# Substitutions in a nanobody against a bacterial DUF488 protein

The target was a bacterial DUF488 domain-containing protein.

Target sequence: MDIRCKRIYEHPAPLDGHRVLVDRLWPRGIRRTEAQLELWLPEIAPSNELRRWFAHEPQRFDEFTQRYRLELAGQAERLGQLRALAETGTLTLLYATRDDRRNNACVLADQLRASECRKS

Starting nanobody, numbered sequentially along the chain: QWQLVESGGGLVQAGGSLRLSCTASGFAVSKYWMGWYRQTAGNEREWVAFIVGGGFTNYADSVKGRFTISRDNAKNTVYLQMNSLKPEDTAVYYCATRFRVRGESYLYWGQGTPVTVSS

Co-folded model of the target and the binder:
Amino acid sequence: MDIRCKRIYEHPAPLDGHRVLVDRLWPRGIRRTEAQLELWLPEIAPSNELRRWFAHEPQRFDEFTQRYRLELAGQAERLGQLRALAETGTLTLLYATRDDRRNNACVLADQLRASECRKS
Amino acid sequence: QWQLVESGGGLVQAGGSLRLSCTASGFAVSKYWMGWYRQTAGNEREWVAFIVGGGFTNYADSVKGRFTISRDNAKNTVYLQMNSLKPEDTAVYYCATRFRVRGESYLYWGQGTPVTVSS
């Protein structure tokens, strides 16, 4: 599976494939028509409690990752929908925050890839 | 050889309905992401709806509640039922699927079917 993470503020490109926003809140300054989304899936995003606790603090990212993975363990249906898209083309998970490494989309992408790699 | 053939477009009054069809050759629609796009003059193609997997569907906000995508696997055909049509829905409608070449994802398009909604 080809799963990518991209800031929603970067220009859409044809090679993005399936464009899916995975933040709970709609990004400021972007109209729905300009986002070129196939899916906005706010239900897969971290809970409001976890998002507020994390508050973009880099030192909290390791714990954020562990807690978000626990939330994702209860999201089999939505993870299955994202995998179905990824099986048919590139899946680009869009997010708003400036940190291109320590964000929810990156944790979600790793979770989706980890299930693919299970063998024997 | 892959082929997508759209049909069912035409002229309709606002508030009316049309059903578009897209018949595929060379692959099974049940195994691929299938989508509809539309294009007005001077603009880029706009995604409208998709169907994938075991029937997971989604729609652009502008058409939610009015349009329904479905498929008939025995006929290898995808449909777009368009109800409560508005003049803003006037466009050429394209059926599409996605395929992968060397890890890159590309859209494969049909020829398009024009839809005109008059007030």

All structures and outcomes here are computer predictions, not laboratory measurements.

## R98->S and E104->M

With R98->S and E104->M, both in CDR3, the nanobody was predicted to bind far worse than the starting design. R98 had rested against target G17 and H18 and formed a salt bridge with E38, while E104 had touched target L15. Serine is probably too short to replace arginine here, but the mutant could not be placed reliably, and either substitution may have been responsible.

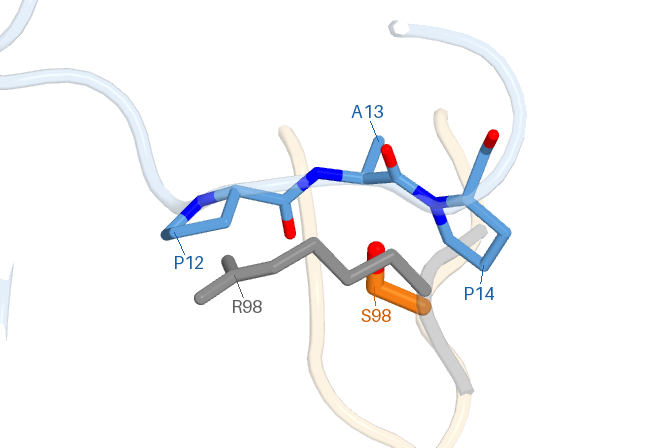
R98->S near target P12, A13 and P14, with the old binder overlaid on the new pose (old side chain gray, new orange, target blue). Dashes in these pictures mark polar contacts in a single prediction; some don't hold up in repeat predictions, and the text doesn't count them.

## F56->I and E104->R

Pairing F56->I in CDR2 with E104->R made predicted binding much worse. The ring of F56 had covered target L39, Q81 and L85, a largely hydrophobic patch that the smaller, branched isoleucine may fill poorly. No clear binding mode emerged, and the charge reversal at binder position 104 could also have hurt.

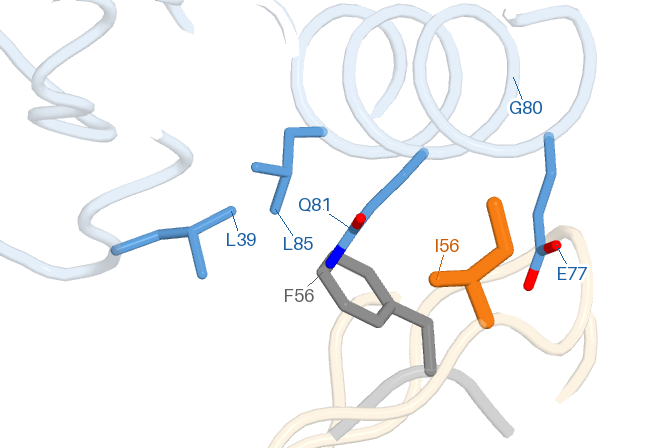
F56->I beside target L39, Q81 and L85.

## R98->E and E104->G

The mutant carrying R98->E and E104->G was predicted to bind far worse, with no dependable placement. Glutamate put a negative charge where R98 had met target E38, plausibly causing repulsion, while glycine removed the side chain that had touched target L15.

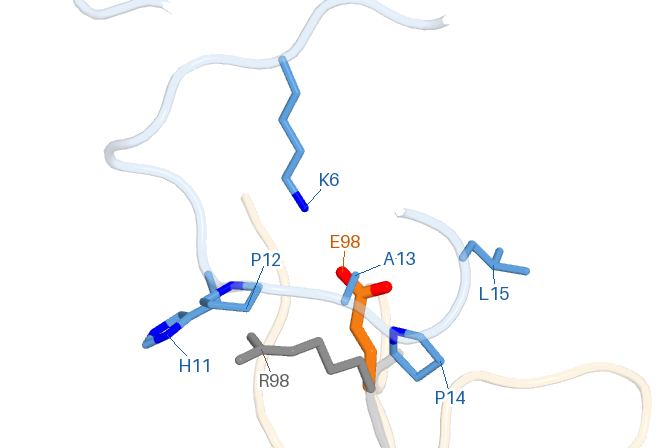
R98->E near target H11, P14 and L15, with the old binder superimposed on the new pose.

## V52->K and Y106->F

Predicted binding was much worse with V52->K in CDR2 and Y106->F in CDR3. V52 had sat against A84 in a target helix, whereas Y106 had made no consistent contact. A long, charged lysine may not suit that small nonpolar spot, though the modelled complex was too uncertain to confirm this.

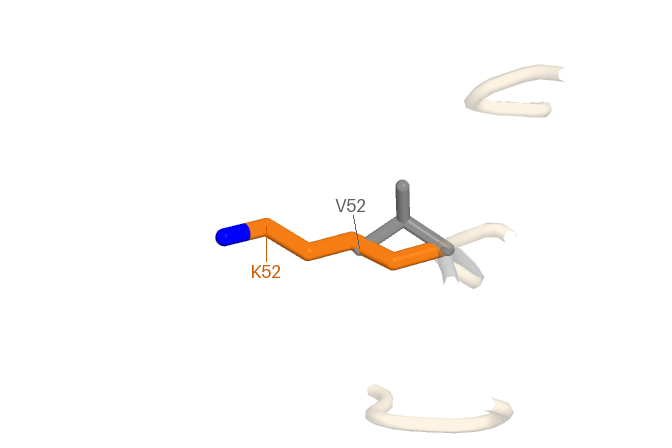
V52->K, with the old binder overlaid on the new pose and no target residue close enough to draw.

## V52->L and R98->L

Together, V52->L and R98->L gave a mutant predicted to bind far worse, so the starting design remained the running best. Leucine may have been too bulky beside target A84, and at binder position 98 it offered none of arginine's polar chemistry to target G17, H18 and E38. The new contacts could not be established.

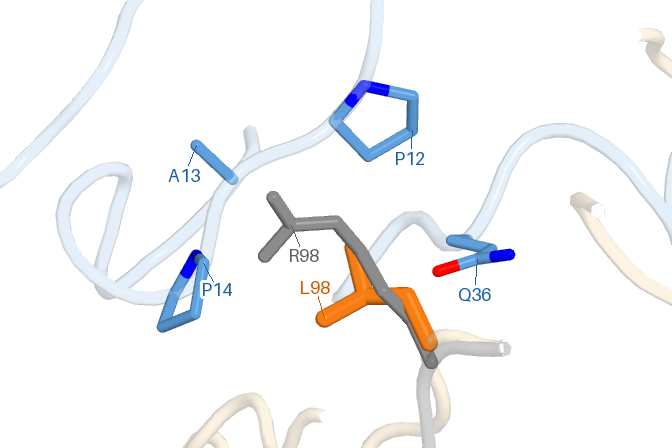
R98->L near target P12, P14 and Q36, with the old binder superimposed on the new pose.

## G54->E and V101->R

With G54->E in CDR2 and V101->R in CDR3, the nanobody was predicted to bind better, and both substitutions entered the running best. Neither position consistently touched the target before or after, so the contacts did not explain the gain.

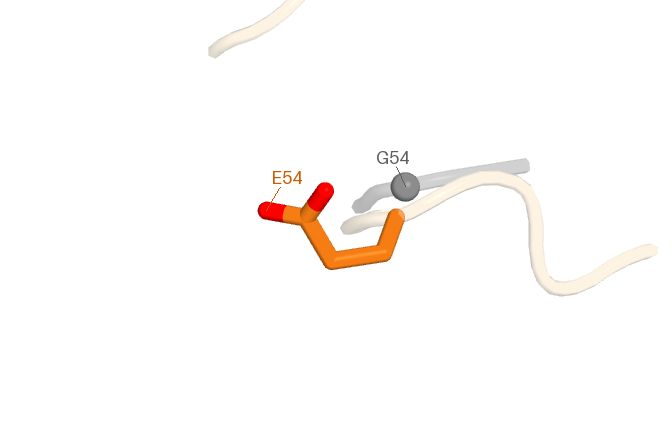
G54->E, with no target residue close enough to draw.

## R100->E

On its own, R100->E in CDR3 was predicted to bind worse than the new running best. Arginine had hydrogen-bonded to the backbone of target A86 and G89 and leaned on G89; glutamate only grazed G89. The likely reason is that arginine can donate hydrogen bonds to backbone carbonyls, which a charged glutamate cannot.

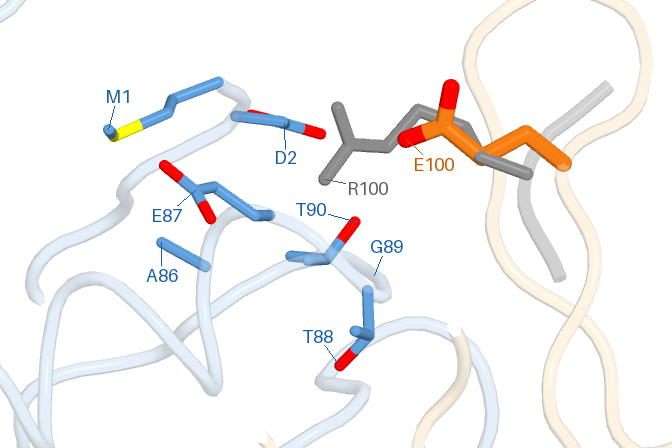
R100->E beside target A86, E87 and G89.

## F50->H and R100->Y

Combining F50->H in CDR2 with R100->Y led to far worse predicted binding. F50 had lain against target E38 and L85, and the smaller, more polar histidine may be a poor partner for that leucine. Tyrosine might also have failed to replace the hydrogen bonds from R100 to the target backbone, but the mutant's position was unresolved.

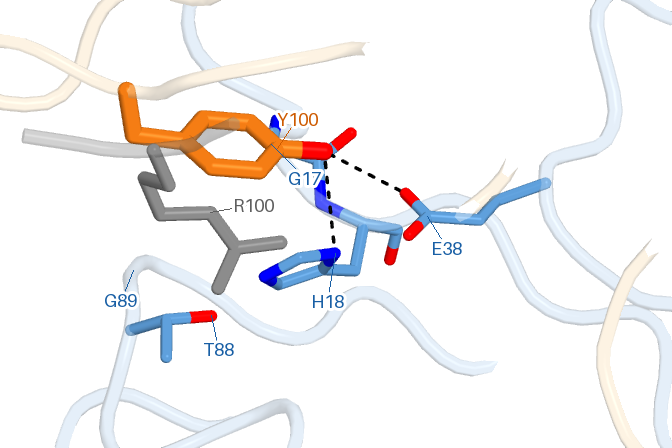
R100->Y near target H18, E38 and T88, with the old binder overlaid on the new pose.

## Y32->R and F50->K

The mutant with Y32->R in CDR1 and F50->K was predicted to bind much worse and found no convincing fit. Y32 had only brushed target T88, while F50 had pressed against target E38 and L85. Both mutants lacking F50 fared badly, suggesting that its hydrophobic ring mattered, although each carried a second substitution.

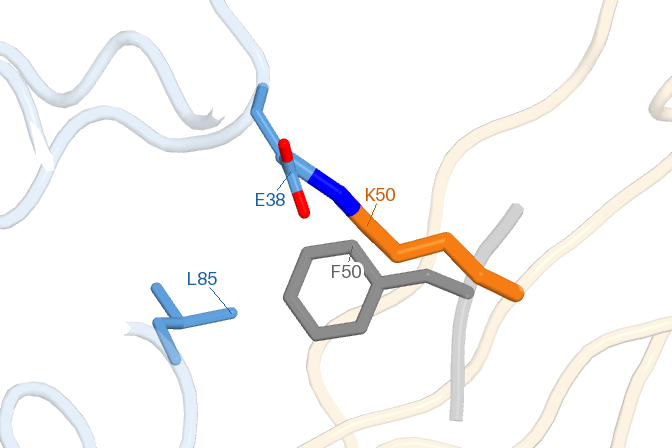
F50->K beside target E38 and L85.

## W33->Y

The single CDR1 substitution W33->Y was predicted to bind better and was carried forward. Like tryptophan, tyrosine nestled against target H18, E38 and T88 and hydrogen-bonded to E38, but it also reached L85. A smaller ring that still donates a hydrogen bond may fit this site more comfortably. Binder R98 lost its salt bridge with target E38, so that pairing appeared dispensable.

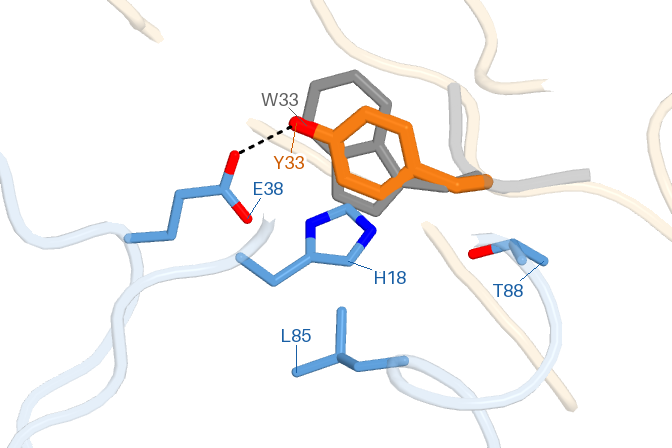
W33->Y among target H18, E38, L85 and T88.

## Y33->F and R98->G

Introducing Y33->F and R98->G made predicted binding far worse and left the complex ill-defined. Phenylalanine lacks the hydroxyl for bonding to target E38, and glycine has no side chain to lay against target G17 and H18. Either loss could have caused the drop.

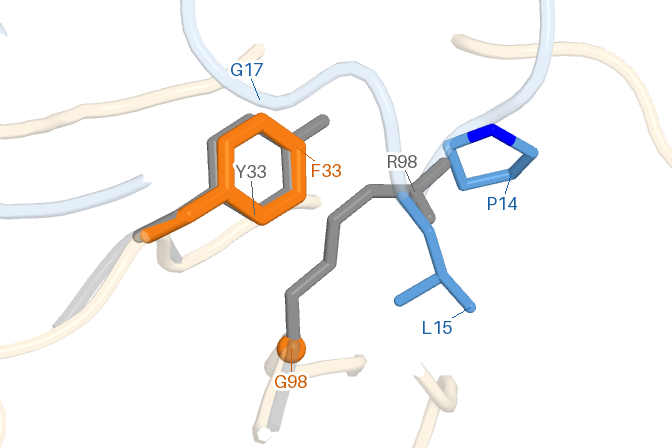
Y33->F and R98->G with target P14, L15 and G17, the old binder superimposed on the new pose.

## F56->Q

With F56->Q alone, the nanobody was predicted to bind far worse. In the running best, F56 touched target L39 and Q81, but glutamine kept only Q81. A polar amide seemed a poor substitute for a broad hydrophobic ring against L39.

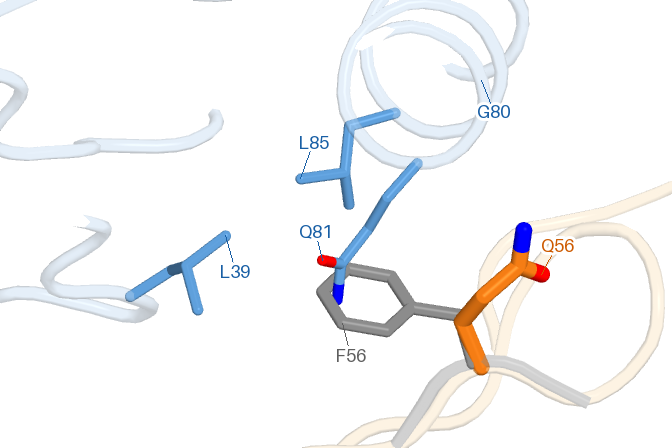
F56->Q beside target L39, Q81 and L85.

## Y33->K and S105->A

Much worse binding was predicted for Y33->K combined with S105->A in CDR3. Y33 had filled the space among target H18, E38, L85 and T88, and S105 had touched target G89. Lysine could in principle pair with E38, but it lacks the flat ring this site seemed to favor. No trustworthy arrangement emerged, and the alanine may have contributed.

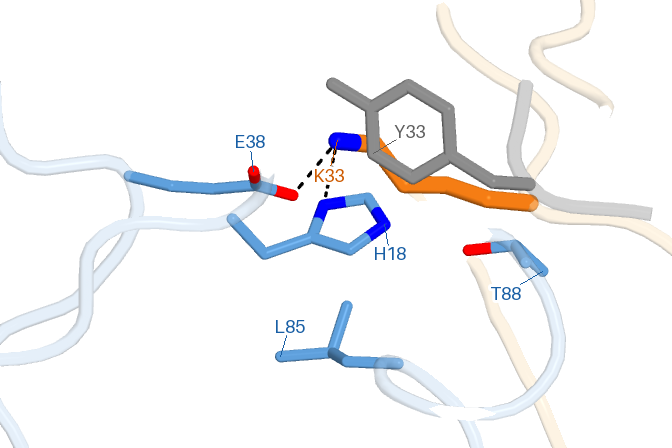
Y33->K among target H18, E38, L85 and T88.

## N58->I

The lone CDR2 substitution N58->I was predicted to bind far worse. Asparagine had hydrogen-bonded to the backbone of target E38 and rested against L39. Isoleucine's side chain cannot form such a bond and is branched close to the backbone, either of which may explain why the mutant had no reliable placement.

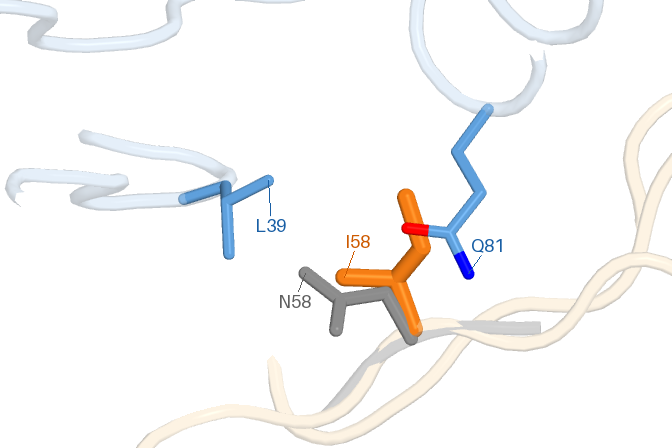
N58->I near target L39 and Q81, with the old binder overlaid on the new pose.

## A28->P and R102->G

A mutant with A28->P in CDR1 and R102->G in CDR3 was predicted to bind better and became the running best. Neither position made lasting contact with the target, before or after. Elsewhere, binder V52 gained target T88 and F56 regained target L85, while Y33 lost its contact with L85. Proline restricts a backbone and glycine frees it, so altered loop shapes may have helped, but neither substitution was tested alone.

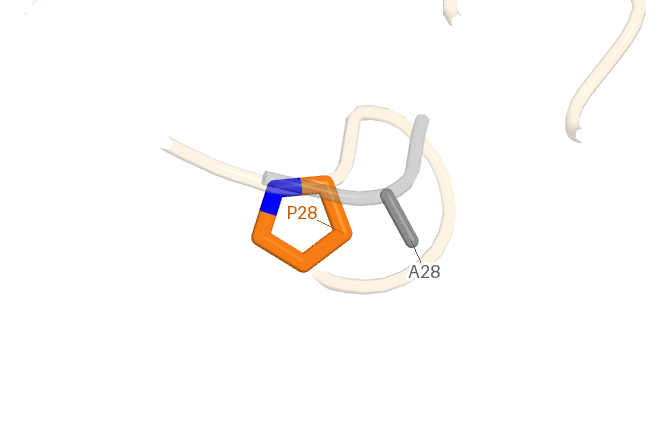
A28->P, with no target residue near enough to show.

## K31->Y and Y33->L

Predicted binding became far worse with K31->Y and Y33->L, both in CDR1. K31 had only skimmed target T88, whereas Y33 had sat against target H18, E38 and T88 and hydrogen-bonded to E38. Leucine, with neither ring nor hydroxyl, was the likelier cause, though the new contacts were uncertain and K31->Y could not be ruled out.

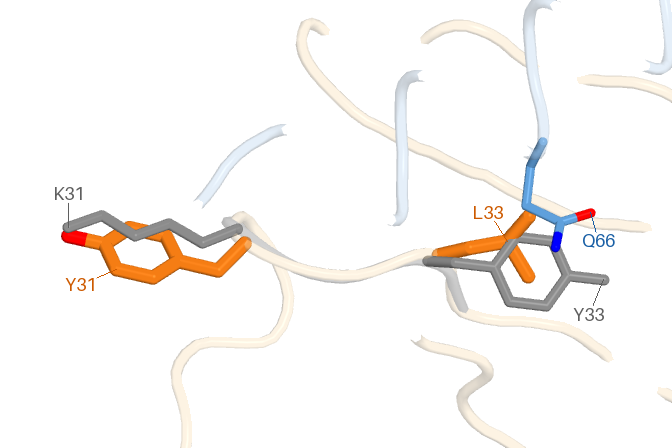
Y33->L and K31->Y with target Q66, the old binder superimposed on the new pose.

## What this target wants from a binder

The overall best design carried A28->P, W33->Y, G54->E, V101->R and R102->G. It was predicted to bind far better than the start, with a confidently modelled interface.

Final sequence: QWQLVESGGGLVQAGGSLRLSCTASGFPVSKYYMGWYRQTAGNEREWVAFIVGEGFTNYADSVKGRFTISRDNAKNTVYLQMNSLKPEDTAVYYCATRFRRGGESYLYWGQGTPVTVSS

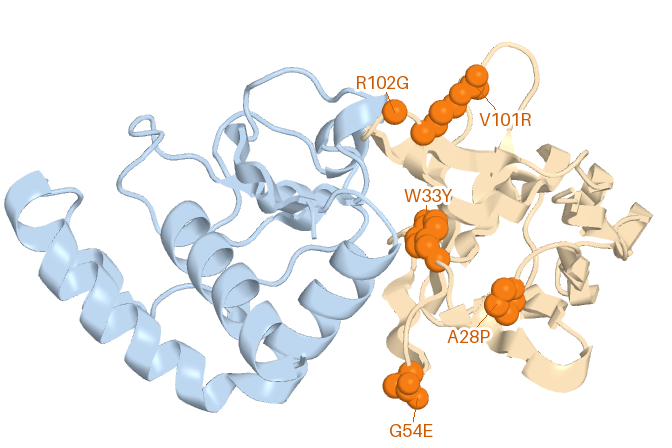
The final complex, with the target pale blue, the binder pale orange and side chains that differ from the start as orange spheres.

The predictions favor an aromatic hydrogen-bond donor at binder position 33, tyrosine over tryptophan, facing target H18, E38 and T88. In CDR2 they favor phenylalanine at 56 against target L39, Q81 and L85, and asparagine at 58 to bond with the backbone of target E38. At binder position 100, beside target G89, they prefer arginine to glutamate. Single substitutions support each of these preferences.

Paired substitutions point less firmly to a hydrophobic ring at binder position 50 against target E38 and L85, a compact valine at 52 against the helix bearing target A84, and arginine at 98, which ended up hydrogen-bonded to the backbone of target G17. Binder E104, which formed a salt bridge with target R4 in the final model, also looks worth keeping. Framework W47 touched target E38 but was never varied.

The predictions argue against replacing the interface rings with polar or aliphatic side chains, removing the hydrogen-bonding groups at 33 and 58, or making 98 or 100 acidic. They leave more room for change at loop positions without steady target contact, such as 28, 54, 101 and 102.